Editing a nanobody against a Photobacterium leiognathi RelE/ParE toxin

A tyrosine on a strand stood out in an otherwise helical site on the target, a type II toxin-antitoxin system RelE/ParE family toxin from Photobacterium leiognathi. The binder was a 112-residue nanobody, numbered sequentially rather than by an antibody scheme. All structures and binding outcomes here were computed, and none was measured.

Target sequence: MSNTVFYTKTFNNTVDERINHLSQWNDKNSVIDKILTLIGKFEDNVTANPTMYAISPELLDIGHSGVRVFKHDGFKVLYKYDDVDNTIHALLLISDKQDLVKSLIEHCLIYR

Starting binder sequence: EVQLVESGGGLVQAGGSLRLSCVASGIISKKSPLAWYRQPPGNERDWVATIYGRLTLYADSVKGRFTVSRDNAKNTLYLQMNSLEPEDTATYYCWDGKNKIWGQGTLVTVSS

Backbone model:
């Protein structure tokens, strides 16, 4: 009945990248707090309603079906939902300024 | 009302290993970010590692040497420290990011 969130290795890497990038301009503890707050909101929203966020037409156009985009506070979390086993896989965390397609290419378009 | 109590600190030779524990006396949410910080003698408290659910994050200075984990059944946060260096000498504190509380600290001394 409940949805479970899993974080891919690629997702962890993108979180590290965002923390390192933002820490150049900001206090590191504040950056970590902001990122973890974002991840918490992502979890709360997608576990309550996994299909609330639209499937990305950009990624569908390049052959990646079912990738949804959560947006909050200048960031995006790319995820997939499997309704057979009620699992959610967080794939990438990127800023609004980052290109969705370029980010997937940089971190592997085939992430299984 | 949650209290955090660290233990496992002590004197260890460079290259050695040590495991710290942080036991909570109250209910800690499975969604609370838990962290380790350290304060080297005469210096400010620095972030070491964070665990939030299955997500783990590490300061660059400890990546590959330290592992953070938690045992929800025992209400305990762990820090496994390997390949210790004299620069790791510090008082180590655990931190509950949801409740905004610190433990009292446990001293780790790494001799050369």
């Amino acid at each position: 009945m409940s949805n479970t969130v899993f974080y891919t290795k690629t997702f962890n890497n993108t979180v590290d990248e965002r923390i390192n990038h933002l820490s150049q301009w900001n206090d590191k503890n504040s950056v970590i707090d902001k990122i973890l707050t974002l991840i918490g909101k992502f979890e709360d929203n997608v576990t309550a309603n996994p299909t609330m966020y639209a499937i990305s037409p950009e990624l569908l156009d390049i052959g990646h079906s079912g990738v949804r985009v959560f947006k909050h506070d200048g960031f995006k979390v790319l995820y997939k939902y499997d309704d057979v086993d009620n699992t959610i896989h967080a794939l990438l965390l990127i800023s609004d300024k980052q290109d969705l397609v370029k980010s997937l290419i940089e971190h592997c378009l085939i992430y299984r | 009302e949650v209290q955090l109590v660290e233990s496992g600190g002590g004197l260890v030779q460079a290259g050695g290993s040590l495991r710290l524990s942080c036991v909570a006396s109250g209910i800690i949410s499975k969604k609370s970010p838990l962290a380790w910080y350290r304060q080297p003698p005469g210096n400010e408290r620095d972030w070491v590692a964070t665990i939030y659910g299955r997500l783990t994050l590490y300061a660059d200075s400890v990546k590959g040497r330290f592992t953070v984990s938690r045992d929800n059944a025992k209400n305990t946060l762990y820090l496994q420290m390997n390949s210790l260096e004299p620069e790791d000498t510090a008082t180590y504190y655990c931190w509950d990011g949801k409740n905004k509380i610190w433990g009292q600290g446990t001293l780790v001394t790494v001799s050369s």

In the starting model, the binder's CDR1 placed Pro33 against target Leu36 and paired Lys31 with target Glu43 and Asp44. In CDR2, Tyr52 lay against target Ile39, Gly40 and Glu43, hydrogen bonding to the last, while Arg54, Leu55 and Leu57 met target Phe6, Ile39 and Val15, respectively. Lys100 in CDR3 formed a salt bridge with target Asp33. From the framework, Tyr37 met target Asn29, Trp47 rested on target Lys28 and Ile32, and Lys63 paired with target Asp16. Each candidate was made from the best design so far and compared with it.

1. The G97R mutant looked like a wash for predicted binding. Gly97 in CDR3 had no lasting contact, whereas the arginine formed a salt bridge with target Asp33, hydrogen bonded to the Asp33 backbone and Thr37, and lay along Leu36. However, binder Lys100 and Lys31 lost their salt bridges to Asp33 and Asp44, which may have cancelled the gain. The edit was not kept.

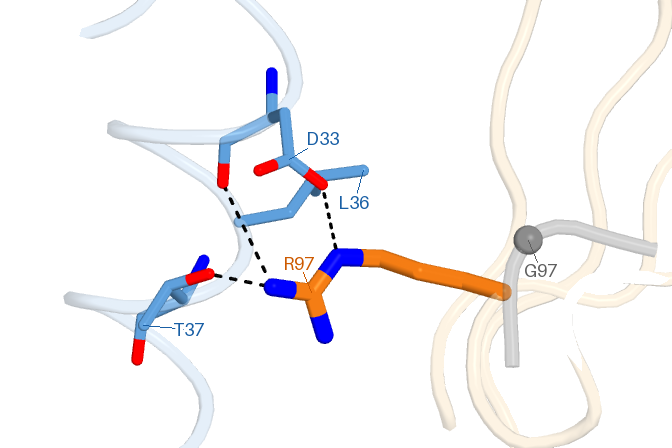
G97R near target Asp33, Leu36 and Thr37, with the old side chain gray, the new one orange and target residues blue, as in all close-ups. These views use one predicted model apiece and draw its polar contacts as dashes; the description keeps to bonds found in a majority of the models.

2. The binder with P33R/R54S/T56P was a weaker predicted hit than the starting design and was dropped. It could not be placed reliably, so its contacts were unknown. The edits put a charge where Pro33 had met the hydrophobic target Leu36, removed the arginine that lay against target Phe6, and introduced proline where Thr56 had grazed target Asn12. Any of these could have been responsible.

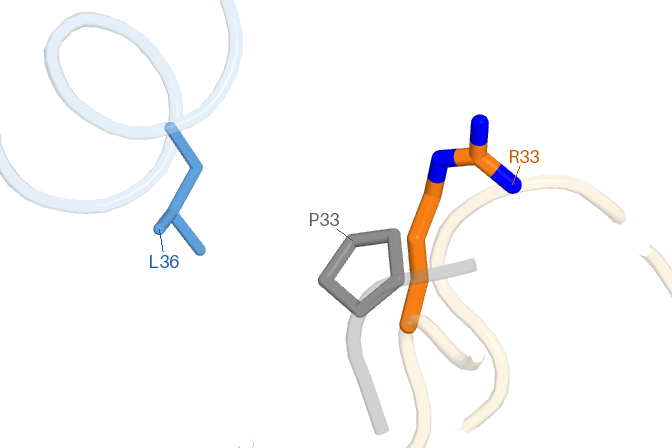
P33R near target Leu36, overlaid on the earlier design's pose.

3. R54S/T56P/N99R was predicted to weaken binding and was discarded. Its position on the target was again uncertain. Asn99 in CDR3 had no stable contact to lose, which cast suspicion on the CDR2 pair shared with candidate 2. Proline restricts the backbone and lacks an amide hydrogen, so it may have disturbed the loop beside target Asn12, but it was not tested alone.

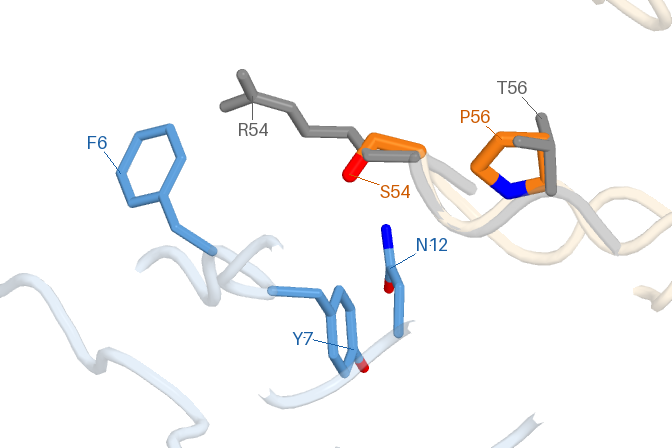
R54S/T56P near target Phe6, Tyr7 and Asn12.

4. With Y52N/L57M, the complex was predicted to form far less readily, and the starting design stayed. No dependable binding geometry emerged. Asparagine lacked the ring with which Tyr52 had covered target Ile39, Gly40 and Glu43, and methionine replaced the branched leucine against target Val15 with a more flexible chain. Poorer packing at either CDR2 position was a plausible cause.

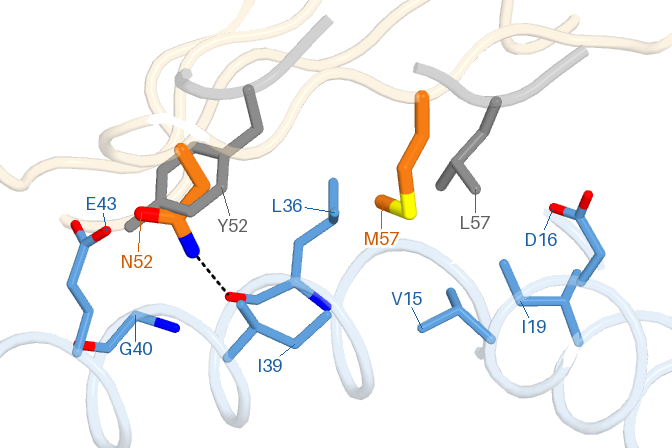
Y52N/L57M near target Val15, Ile39, Gly40 and Glu43.

5. With R54T, the binder was expected to bind more tightly, and it became the best design so far. Arg54 had leaned on target Phe6, whereas Thr54 hydrogen bonded to the backbone of target Tyr7. A short hydroxyl-bearing side chain probably suited the exposed backbone of this strand. Binder Tyr52 lost its packing against Glu43, but in the new model Leu55 sat against target Tyr7, Phe11 and Asn12, and the Thr56 backbone hydrogen bonded to Asn12.

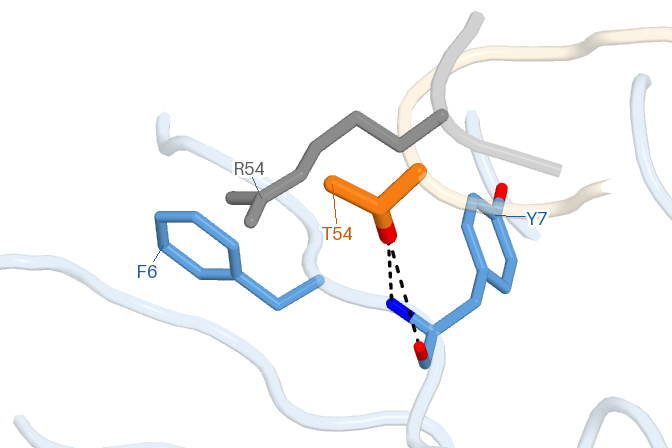
R54T near target Phe6 and Tyr7.

6. Benchmarked against the best design so far, the K31Q/T54L/T56S variant ranked far lower for predicted binding and was set aside. Its placement was too uncertain to read contacts from. Glutamine could not sustain the salt bridge that Lys31 made with target Asp44 in the parent, and leucine had no hydroxyl to offer the Tyr7 backbone. Serine could in principle have kept the backbone bond to Asn12, although the effects could not be separated.

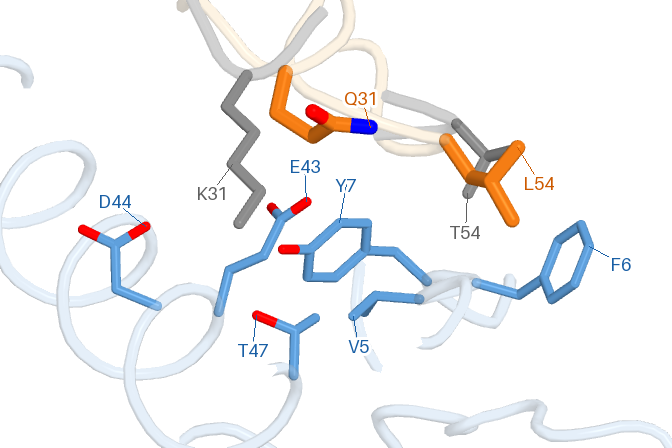
K31Q/T54L near target Phe6, Tyr7, Glu43 and Asp44, overlaid on the earlier design's pose.

7. The K31Y/L55F mutant looked like a large step backward for predicted binding and was not kept. Modelling did not settle on a trustworthy complex. Tyrosine removed the positive charge beside target Glu43 and Asp44, and phenylalanine may have been too bulky for the space Leu55 filled among target Tyr7, Phe11 and Asn12.

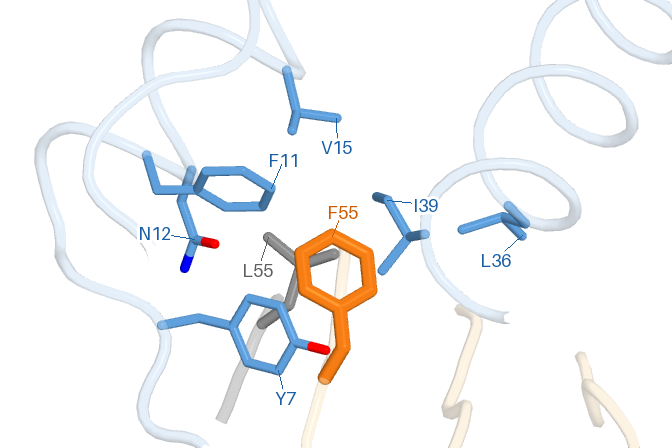
L55F near target Tyr7, Phe11, Asn12 and Ile39.

8. The binder with P33F/G97R/K98N was a stronger predicted hit, and all three edits were carried forward. Phe33 kept proline's contact with target Leu36 and extended to Ile39, which binder Tyr52 gave up as it regained packing against Glu43. Arg97 engaged target Asp33, Leu36 and Thr37 as in candidate 1, and Lys100 again lost its salt bridge. Position 98 made no lasting contact before or after, while binder Asp60 gained a hydrogen bond to target Asn20. Fuller coverage of the hydrophobic helix face was a reasonable explanation, but this candidate could not apportion the credit.

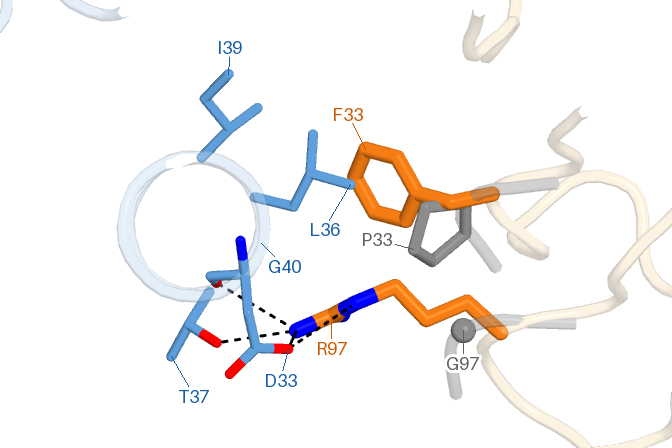
P33F/G97R near target Asp33, Leu36, Thr37, Ile39 and Gly40.

9. K31N/R97Y was predicted to weaken binding greatly and was dropped. Tyr97 lay against target Ile32 and Leu36 but lost arginine's salt bridge and hydrogen bonds at Asp33 and Thr37. Lys31 had by then only brushed target Glu43 and Asp44, and Asn31 brushed Glu43 alone. Binder Tyr52 and Leu55 also lost contact with Tyr7 and Asn12, respectively. The polar bonds at position 97 were the most visible loss, though K31N may have contributed.

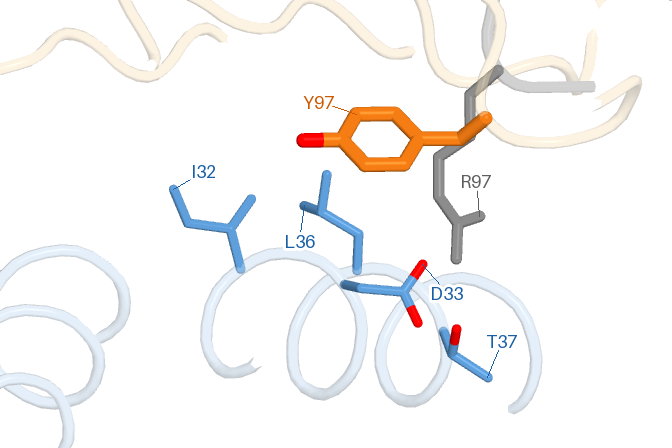
R97Y near target Ile32, Asp33, Leu36 and Thr37.

10. After L55M/Y58N, the complex was predicted to form less readily, and neither edit was kept. Met55 touched the same target residues as the leucine it replaced (Tyr7, Phe11, Asn12 and Ile39), and position 58 remained at the fringe of target Asp16. These contacts did not explain the result. The loss of the bond between the binder's Thr56 backbone and Asn12 suggested a small shift in CDR2.

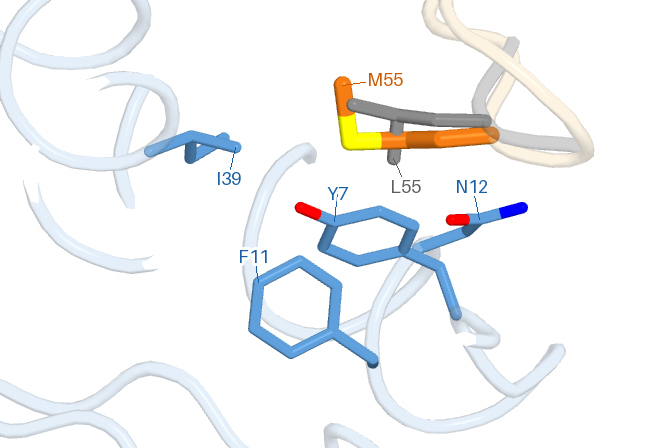
L55M near target Tyr7, Phe11, Asn12 and Ile39.

11. With R97L, the binder was expected to bind less tightly, so arginine stayed. Leucine preserved the contact with target Leu36 but could form neither the salt bridge to Asp33 nor the hydrogen bonds to the Asp33 backbone and Thr37. As a single edit, it indicated that hydrophobic contact alone was not enough here, perhaps because binder Lys100 no longer paired with Asp33.

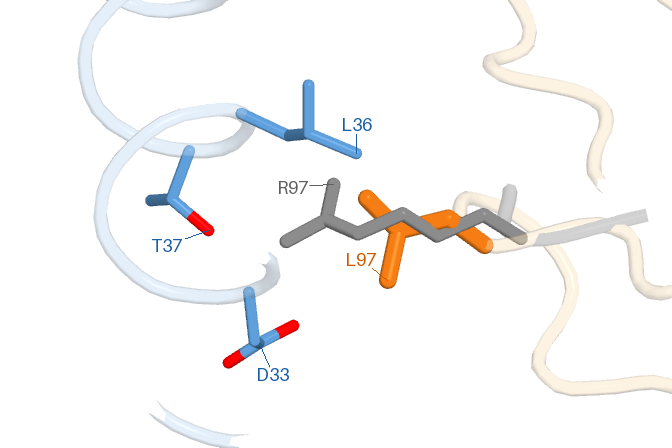
R97L near target Asp33, Leu36 and Thr37.

12. Compared with the best design so far, the T56D/R97K variant ranked about equally for predicted binding and was not adopted. Lys97 reproduced arginine's interactions with target Asp33, Leu36 and Thr37, consistent with a preference for a long, positively charged side chain. Asp56 kept the backbone hydrogen bond to target Asn12 and added a further bond to that residue, with no evident net benefit.

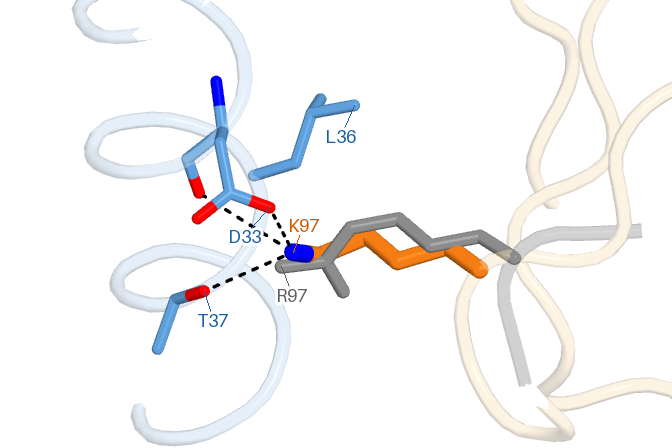
R97K near target Asp33, Leu36 and Thr37.

13. The Y52D/T56Y mutant looked like a step backward for predicted binding and was discarded. Tyr52 had rested against target Tyr7 and Glu43 and hydrogen bonded to the latter. Aspartate lost these contacts and brought a negative charge close to Glu43, so repulsion probably played a part. Tyr56 retained the backbone bond to target Asn12. Elsewhere, binder Arg97 gained packing against Thr37, and Asp60 lost its bond to Asn20.

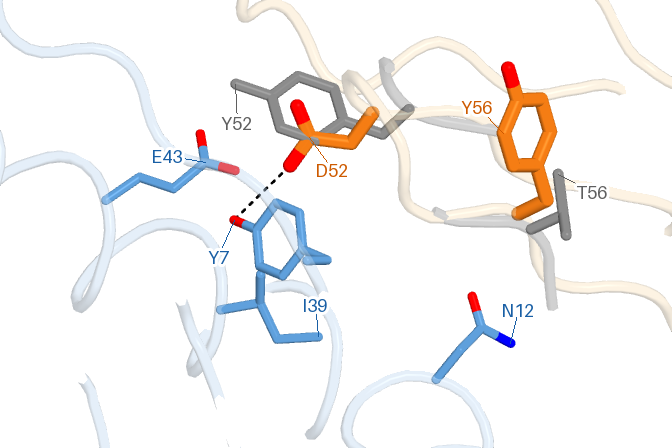
Y52D/T56Y near target Tyr7, Asn12, Ile39 and Glu43.

14. The binder with T56E/R97M was a weaker predicted hit and was set aside. Like leucine, methionine at position 97 kept only the contact with target Leu36, suggesting that length without charge did not suffice. Glu56 also lost the backbone hydrogen bond to target Asn12 and only skimmed that residue, so both edits may have carried a cost.

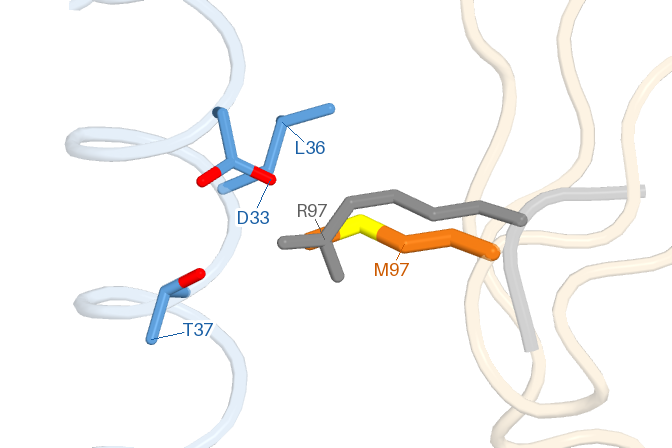
R97M near target Asp33, Leu36 and Thr37.

15. F33N was predicted to weaken binding, and phenylalanine was retained. The ring had covered target Leu36 and Ile39, whereas the small, polar asparagine scarcely reached Leu36. Binder Tyr52 picked up Ile39 and Arg97 gained packing against Asp33, but Asp60 lost its bond to Asn20. This single edit supported the inference that the patch favored a large hydrophobic partner.

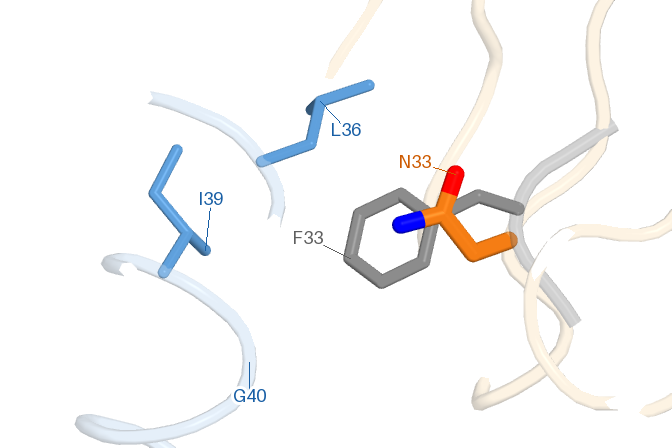
F33N near target Leu36, Ile39 and Gly40.

16. With K30D/Y52H, the complex was predicted to form more readily, and this became the best design so far. His52 matched tyrosine's contacts, lying against target Tyr7 and Glu43 and hydrogen bonding to Glu43, as suits a ring that can donate a hydrogen bond. Position 30 in CDR1 had no stable target contact as either lysine or aspartate. The contacts therefore did not explain the gain, and neither edit could be credited alone.

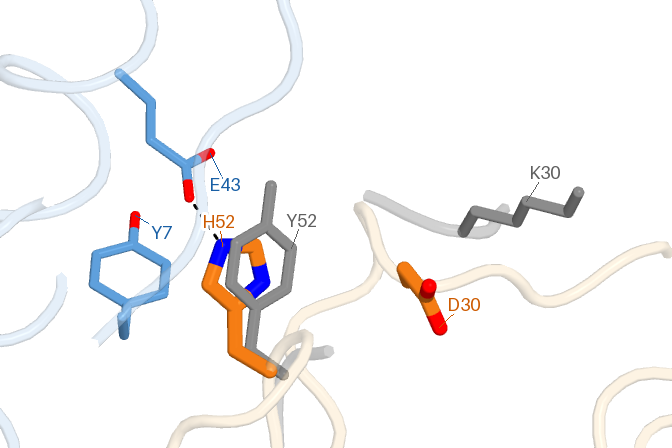
K30D/Y52H with target Tyr7 and Glu43.

17. With T50Y/Y58N/R97K, the binder was expected to bind less tightly, and the edits were not kept. Tyr50 in CDR2 added target Ile32 to threonine's contact with Leu36, while Asn58, like the tyrosine before it, only grazed Asp16. Lys97 kept the Asp33 salt bridge, the Leu36 contact and the Thr37 hydrogen bond, and it packed against Thr37 but lost the bond to the Asp33 backbone. Binder His52 also lost its packing against Glu43. Since lysine had been tolerated in candidate 12, crowding by Tyr50 or the loss of Tyr58 seemed a likelier cause, though neither was isolated.

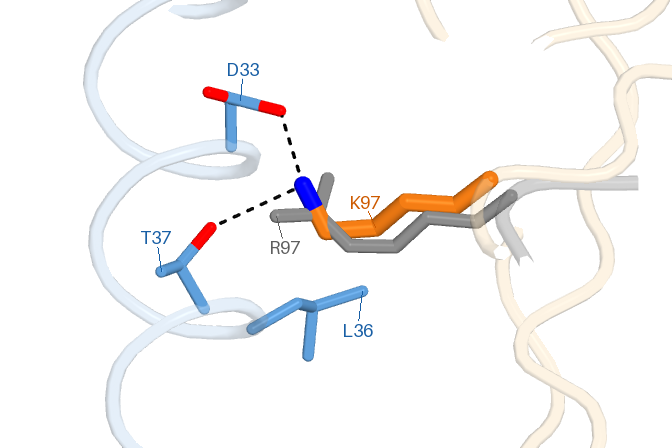
R97K near target Asp33, Leu36 and Thr37.

The best design overall was candidate 16, carrying K30D/P33F/Y52H/R54T/G97R/K98N. It was predicted to bind far better than the starting design, and its interface was modelled with confidence.

Final binder sequence: EVQLVESGGGLVQAGGSLRLSCVASGIISDKSFLAWYRQPPGNERDWVATIHGTLTLYADSVKGRFTVSRDNAKNTLYLQMNSLEPEDTATYYCWDRNNKIWGQGTLVTVSS

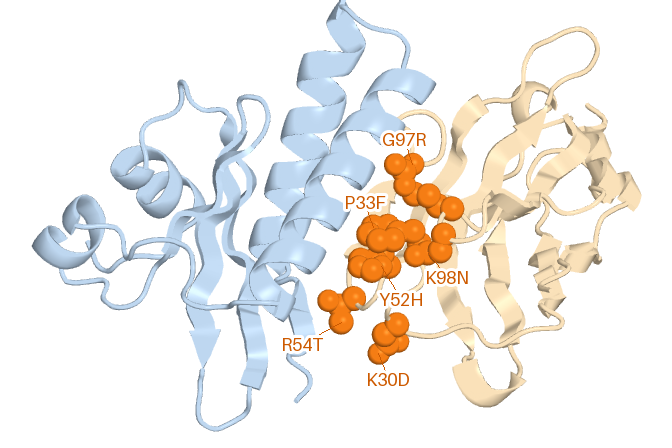
The whole final complex, with the target pale blue, the binder pale orange and side chains that differ from the start as orange spheres.

Against this target, the predictions favored a large hydrophobic side chain at binder position 33, covering target Leu36 and Ile39, and a long cation at 97, reaching across Leu36 to Asp33 and Thr37. In CDR2, they favored a hydrogen-bonding ring at 52 against target Tyr7 and Glu43, and threonine at 54 for the Tyr7 backbone. The best design also kept Thr50 against Leu36, Leu55 against Tyr7, Phe11 and Asn12, the Thr56 backbone bonded to Asn12, and Leu57 against Val15 and Ile19. Its framework completed the interface, with Trp47 on target Ile19, Lys28 and Ile32, the Arg45 and Trp47 backbones bonded to Asn29, and Lys63 paired with Asp16.

The clearest things to avoid, according to the predictions, were a small polar residue at binder position 33 and an uncharged replacement for Arg97. Candidates also fared worse with aspartate or asparagine at 52, proline at 56, tyrosine at 50, or replacements for Lys31, Leu55, Leu57 or Tyr58, but those edits came only in combinations, so the case against each was less certain.